A single tyrosine, set on a beta strand among serines, threonines, a leucine and an arginine, is the only aromatic residue in the surface patch considered here. The patch belongs to the target, an IPT/TIG domain-containing protein from Pseudomonadota.

Target sequence: MALSLIMLLGLVSPASAQSEIAAPVVNSVTPTSGPTAGGALVYISGSGFSHAQPTGAVKIGATNATYTIRSDTQITATAPANAAGTYDITVTTPGGTSVTSAADQYTYVAPPMVSSFSPSAGPTTAGRR

The binder is a 117-residue nanobody, which starts as: QVQLQESGGGLVQAGGSLRLSCKASGITLSDYVSTWYRQAPGKERELVALIYNEDEINTVDSVKGRFTISRDNVQNTVYLEMNNLKPEDTAVYYCNALGFYTGEEYWGQGTQVTVSS

Modelled complex:
Amino acid sequence: MALSLIMLLGLVSPASAQSEIAAPVVNSVTPTSGPTAGGALVYISGSGFSHAQPTGAVKIGATNATYTIRSDTQITATAPANAAGTYDITVTTPGGTSVTSAADQYTYVAPPMVSSFSPSAGPTTAGRR
Amino acid sequence: QVQLQESGGGLVQAGGSLRLSCKASGITLSDYVSTWYRQAPGKERELVALIYNEDEINTVDSVKGRFTISRDNVQNTVYLEMNNLKPEDTAVYYCNALGFYTGEEYWGQGTQVTVSS
């Protein structure tokens, strides 16, 4: 009984075995937040990163980050400046752009007001230039 | 001048525990992301865990719940607590420091961890 069914199913070609290049996946980002001015280092963990172009493959929201591909599973990026808010980090390779998820989110936080403690020696009016 | 010195590796039975230490000199670790990598024979070096600050830690899924990274900024030392060790954890473990804004990167020489079955 099962033998006949298996033989029929066994005739289905298993997809010509063409390995479609899968899009990369972002599994986590660390840290998950940073200043709106950017400049902080961000570790991006996932898979499928090896074929990313040397520039333009990593975005936070719509803004390009600078980055280094460390391995197929790790990218280190410098967060660009961005408006306050939560953005997806995406990685693009010839296999496509990573599907967004909660795991790829990076939050830009406006800097806090410096409140009770004066700067060390610098003038507090430096913004007057 | 800058040195990252790993210690605490060795031979351990499966199910056992080890604590790796990475003592830094010539830099202040609180200015750096501290990372543990490992490399098994014939494999790429892979990130295991990182600590940005006490609230920003990432540990890869294969060791999550078993390995814990921490840092003592007074001792200028990063640790990897490894519990419930498995033979597939056998590797040379490397300490790494990468500057938040500078991109300066330093590596230790590595410490061998061998987990017998």

Residues are numbered sequentially along each chain, not by an antibody scheme. Every structure and every verdict on binding here comes from computation, not measurement. Each candidate makes one or more swaps in the reference, the best design so far, and is compared with it.

## Candidate 1

Asn96Asp/Tyr101Leu, in CDR3, is expected to give a weaker binder than the starting design. The pair adds a negative charge and removes an aromatic ring. Neither design can be placed reliably on the target, so contacts cannot explain the difference.

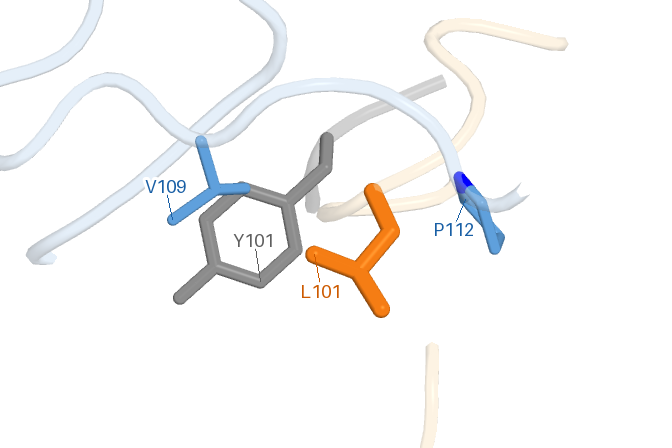
Tyr101Leu near target Val109 and Pro112, with the old binder laid onto the new pose, the old side chain gray, the new one orange and target residues blue. Throughout, dashed lines are the polar contacts of just the one model drawn; the text goes by what most predictions agree on, which may be fewer bonds.

## Candidate 2

With Asn58Thr, in CDR2, the prediction is again a weaker binder. An amide gives way to a small, branched alcohol, and the binding position remains uncertain.

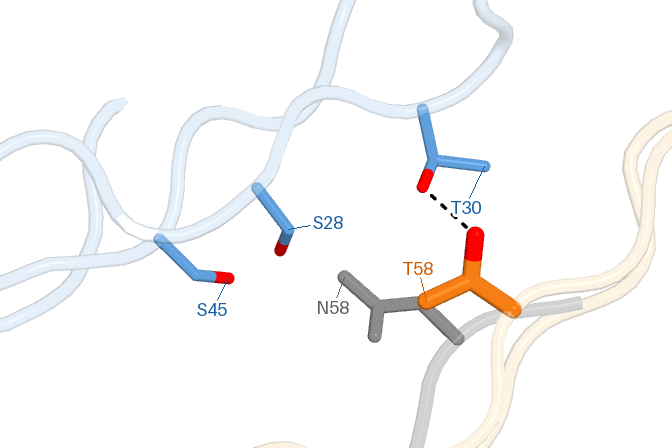
Asn58Thr with target Ser28, Thr30 and Ser45.

## Candidate 3

Tyr52Arg/Glu56Asp is also expected to weaken binding. CDR2 trades a ring for a positive charge and shortens an acidic side chain, but no dependable model shows what either touches.

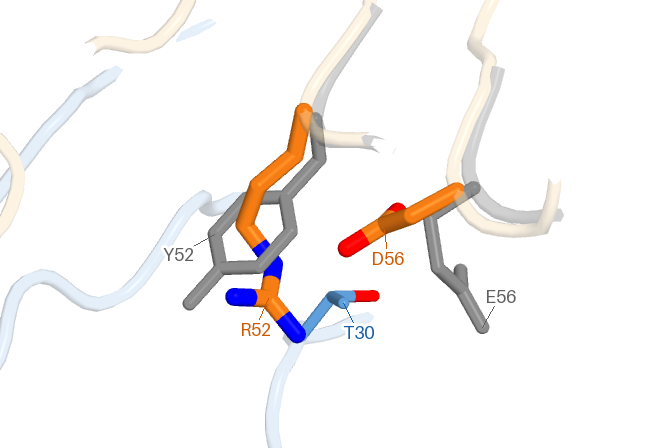
Tyr52Arg/Glu56Asp beside target Thr30, with the old binder laid onto the new pose.

## Candidate 4

Tyr101Pro makes for a weaker predicted binder. Proline restricts the backbone and could reshape CDR3, although without a trustworthy complex this is only a guess.

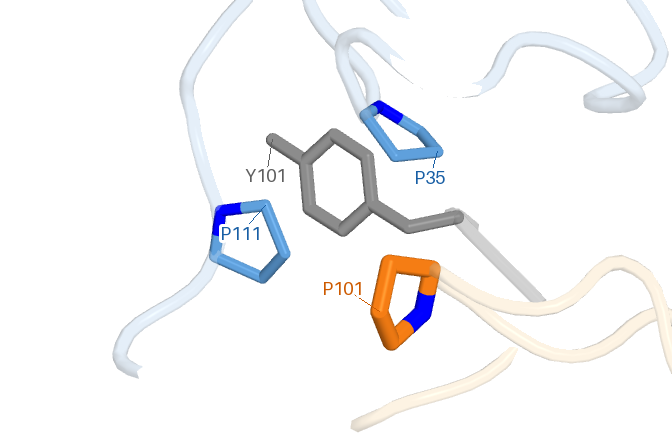
Tyr101Pro near target Pro35 and Pro111, with the old binder superimposed on the new pose.

## Candidate 5

The CDR2 pair Leu50Phe/Ile57Val is expected to bind more weakly. Both positions stay hydrophobic, one growing and one shrinking, and the nanobody still finds no clear seat.

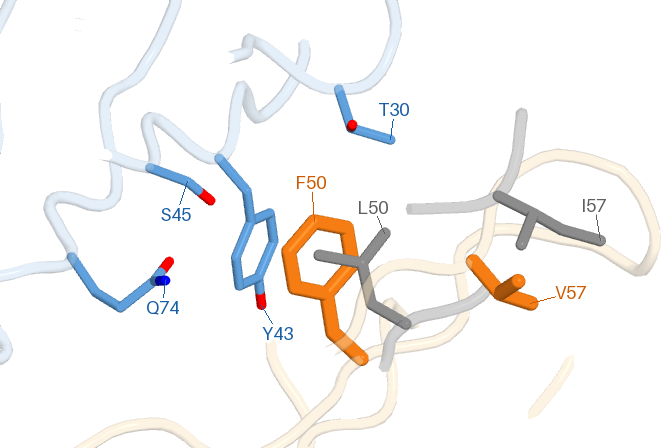
Leu50Phe/Ile57Val with target Thr30, Tyr43, Ser45 and Gln74.

## Candidate 6

For Asn58Arg, the expectation is a weaker binder. A long, positive side chain leaves the placement unresolved, as threonine does, and the starting design remains the reference.

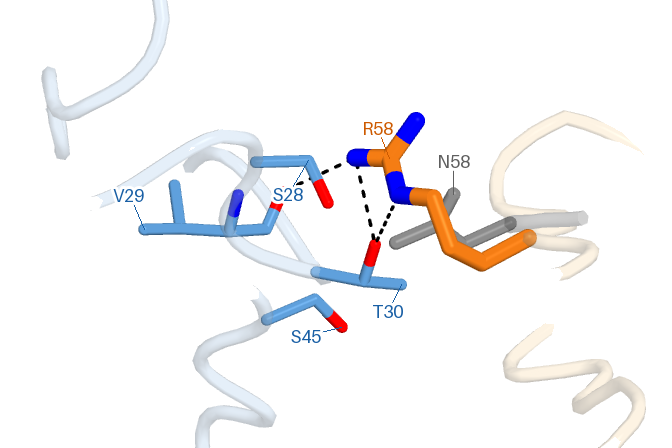
Asn58Arg with target Ser28, Val29, Thr30 and Ser45.

## Candidate 7

Asn58Tyr/Leu98Glu is expected to be a much stronger binder and becomes the reference. The nanobody now has a well-defined position. Its Tyr58 lies against target Ser28 and Ser45, while its Glu98 touches target Leu41, hydrogen-bonds to Tyr43 and forms a salt bridge with Arg70.

A broad ring plausibly covers the small serines well, and a carboxylate can satisfy polar partners that leucine cannot. Because the swaps arrive together, neither can take sole credit.

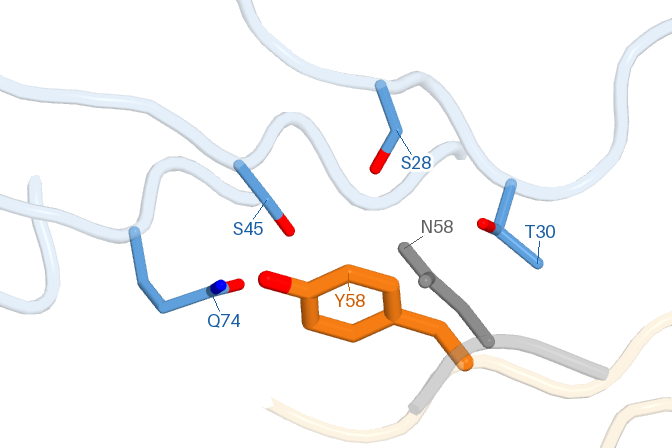
Asn58Tyr with target Ser28, Thr30, Ser45 and Gln74.

## Candidate 8

Glu105Arg, in CDR3, yields a far weaker binder in the prediction. The reference's Glu105 forms a second salt bridge with target Arg70, whereas the variant has no reliable placement. Replacing attraction with repulsion may contribute, but that inference applies only to this sequence background.

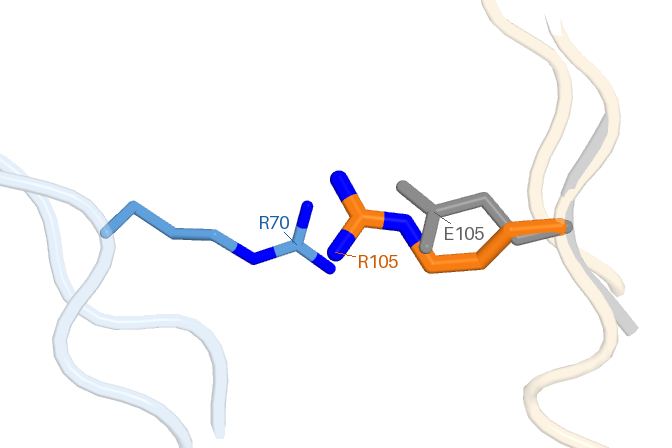
Glu105Arg beside target Arg70, with the variant laid onto the earlier design's pose.

## Candidate 9

Tyr52Met/Glu56His is expected to be a much weaker binder. In the reference, Tyr52 hydrogen-bonds to the target backbone at Thr30 and Leu41 and rests against Thr30, Pro31 and Tyr43. Binder Glu56 touches target Pro31 and hydrogen-bonds to Thr32. The variant loses its defined position, perhaps because methionine lacks the tyrosine's hydroxyl, though the histidine could be equally responsible.

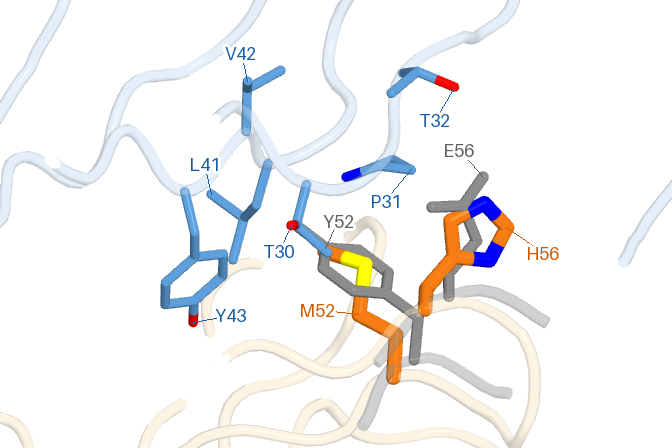
Tyr52Met/Glu56His with target Thr30, Pro31, Thr32, Leu41 and Tyr43.

## Candidate 10

After Tyr101Val, predicted binding is far weaker. Binder Tyr101 covers target Pro35, Gly39 and Ala40, and with valine the complex becomes uncertain. These small residues probably offer a shallow surface that a ring can span and a short side chain cannot.

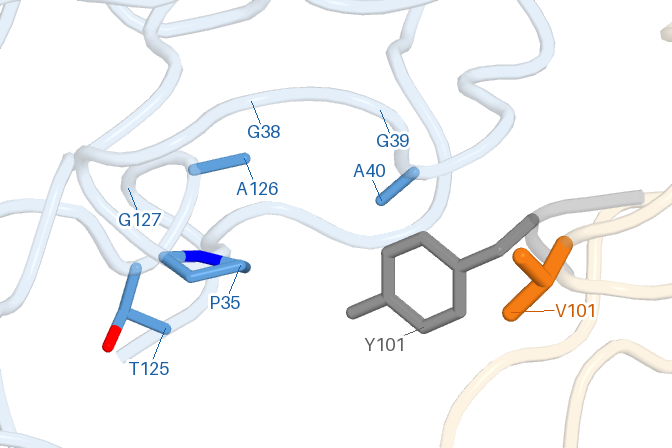
Tyr101Val with target residues including Pro35, Gly38, Gly39 and Ala40.

## Candidate 11

Ser30Thr/Gly99Ser is expected to give a much weaker binder. Binder Ser30, in CDR1, has no consistent target contact, and Gly99 only grazes target Leu41, so contacts do little to explain why the variant cannot be placed. CDR3 may need glycine's backbone freedom, but that swap is not tested alone.

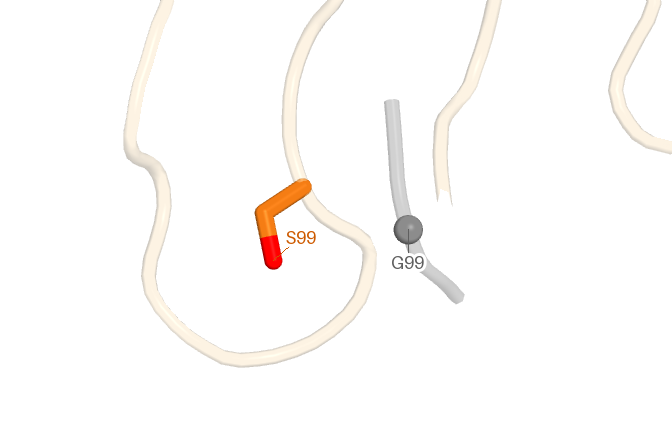
Gly99Ser, with no target residue near enough to draw.

## Candidate 12

Tyr58His is predicted to make a weaker binder. Where tyrosine lies against target Ser28 and Ser45, histidine hydrogen-bonds to both and touches Thr30 and Ser45. New hydrogen bonds need not be a gain, since exposed serines already bond to water. The larger ring's coverage may be worth more here.

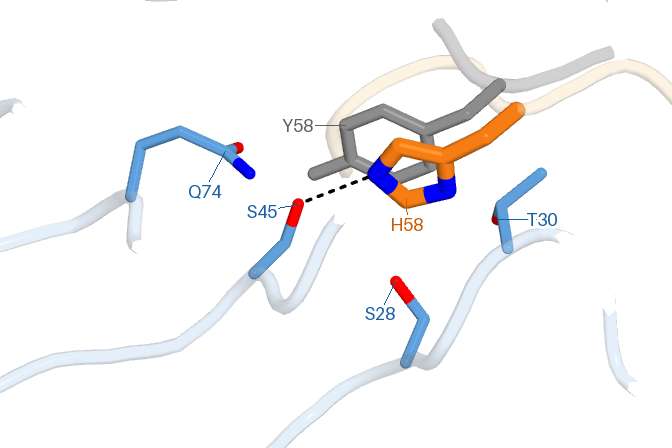
Tyr58His with target Ser28, Thr30, Ser45 and Gln74.

## Candidate 13

With Phe100Gln, the nanobody is expected to be a much stronger binder, and the swap is carried forward. Both before and after, binder residue 100 makes a backbone-to-backbone hydrogen bond with target Leu41, so the contacts do not explain the gain. A flexible polar side chain may suit this part of CDR3 better than a hydrophobic ring.

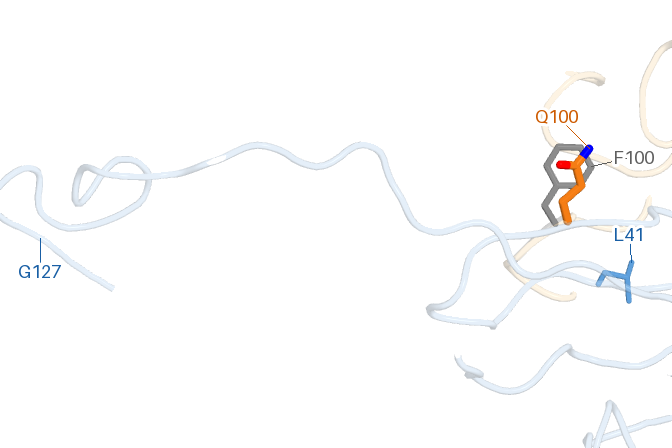
Phe100Gln with target Leu41 and Gly127.

## Candidate 14

Glu105Arg, now made alongside Gln100, is expected to give a stronger binder and joins the reference. The salt bridge to target Arg70 disappears, and binder Arg105 rests against that arginine despite their like charges. Binder Tyr101 also loses contact with target Pro35.

Arginines can stack their flat guanidinium groups, and binder Glu98 may offset the charge, but the contacts do not clearly account for the gain. Candidate 8 makes the same swap with the opposite outcome, and the two differ only at position 100. A swap's effect can depend on the sequence around it.

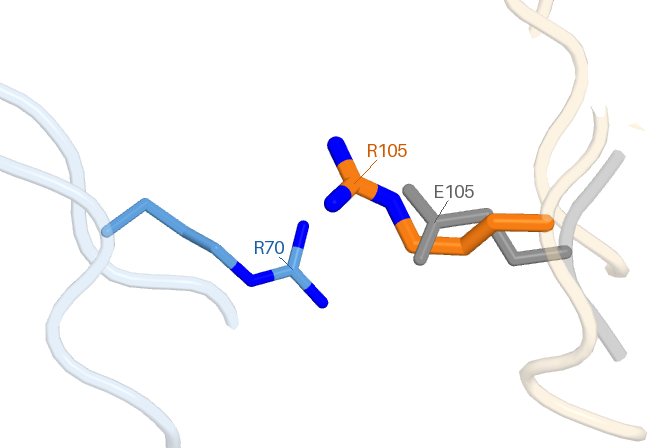
Glu105Arg beside target Arg70.

## Candidate 15

Leu50Tyr/Tyr52Leu is expected to be a far weaker binder. In the reference, Leu50 sits against target Thr30 and Tyr43, while Tyr52 touches target Thr30 and Pro31 and hydrogen-bonds to the Leu41 backbone. Exchanging them leaves no credible complex. Crowding at binder position 50, loss of the hydroxyl at 52, or both could be the cause.

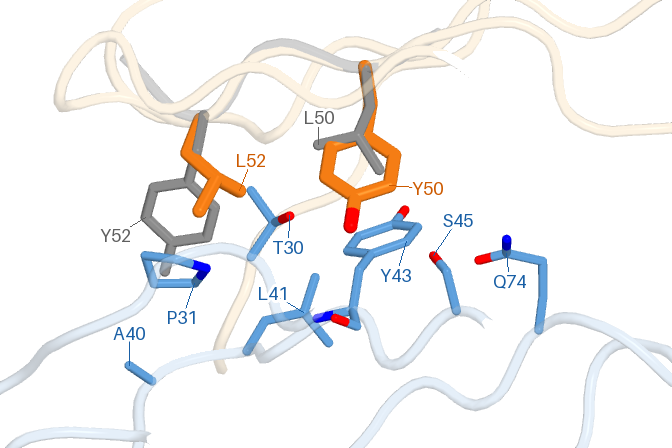
Leu50Tyr/Tyr52Leu near target Thr30, Pro31, Leu41 and Tyr43, with the variant laid onto the earlier design's pose.

## Candidate 16

For Glu98Gln, the prediction is a much weaker binder. Binder Glu98 engages target Leu41, Tyr43 and Arg70, and with glutamine the placement is no longer dependable. Glutamine is similar in size and can still hydrogen-bond, which points to the negative charge, and its salt bridge with Arg70, as the important feature.

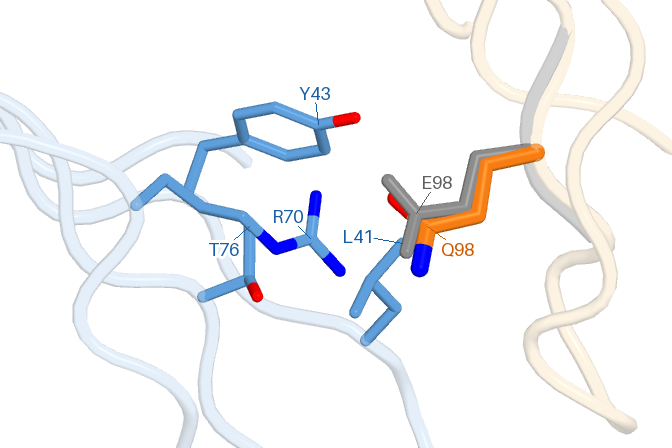
Glu98Gln with target Leu41, Tyr43, Arg70 and Thr76.

## Candidate 17

Gln100Lys is expected to be a comparable binder, so the reference keeps Gln100. The backbone hydrogen bond with target Leu41 persists, although binder Glu56 no longer packs against target Thr32. This tolerance fits a position that meets the target through its main chain.

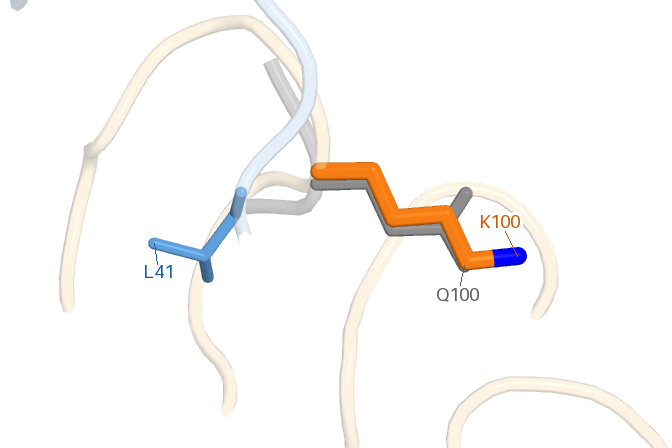
Gln100Lys beside target Leu41.

## The design and its target

The best design overall is candidate 14, carrying Asn58Tyr/Leu98Glu/Phe100Gln/Glu105Arg. It has a confidently modelled interface and is expected to be a much stronger binder than the start.

Final sequence: QVQLQESGGGLVQAGGSLRLSCKASGITLSDYVSTWYRQAPGKERELVALIYNEDEIYTVDSVKGRFTISRDNVQNTVYLEMNNLKPEDTAVYYCNAEGQYTGERYWGQGTQVTVSS

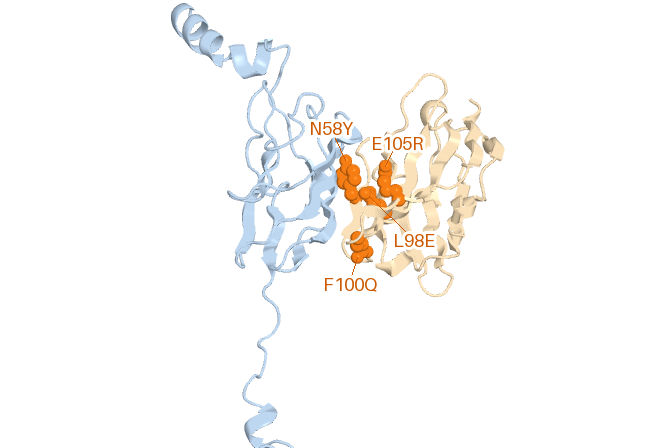
The whole final complex, with the target pale blue, the binder pale orange and side chains that differ from the start as orange spheres.

In CDR3, the predictions favor a glutamate at binder position 98 to meet target Tyr43 and Arg70, and a tyrosine at 101 over target Gly39 and Ala40. At binder position 100, whose backbone bonds to target Leu41, they prefer glutamine or lysine to phenylalanine. Arginine at binder position 105 is favored with Gln100 but strongly disfavored with Phe100.

In CDR2, they favor Tyr58 over target Ser28 and Ser45. They also support keeping the binder's hydrophobic Leu50 and hydrogen-bonding Tyr52 and Glu56, although these are only changed in paired swaps. Binder Val33 and framework Leu47 add untested hydrophobic contacts with target Tyr43.

The changes the predictions argue against are neutralizing binder Glu98, shrinking the rings at 58 or 101, exchanging residues 50 and 52 and, less certainly, replacing Gly99.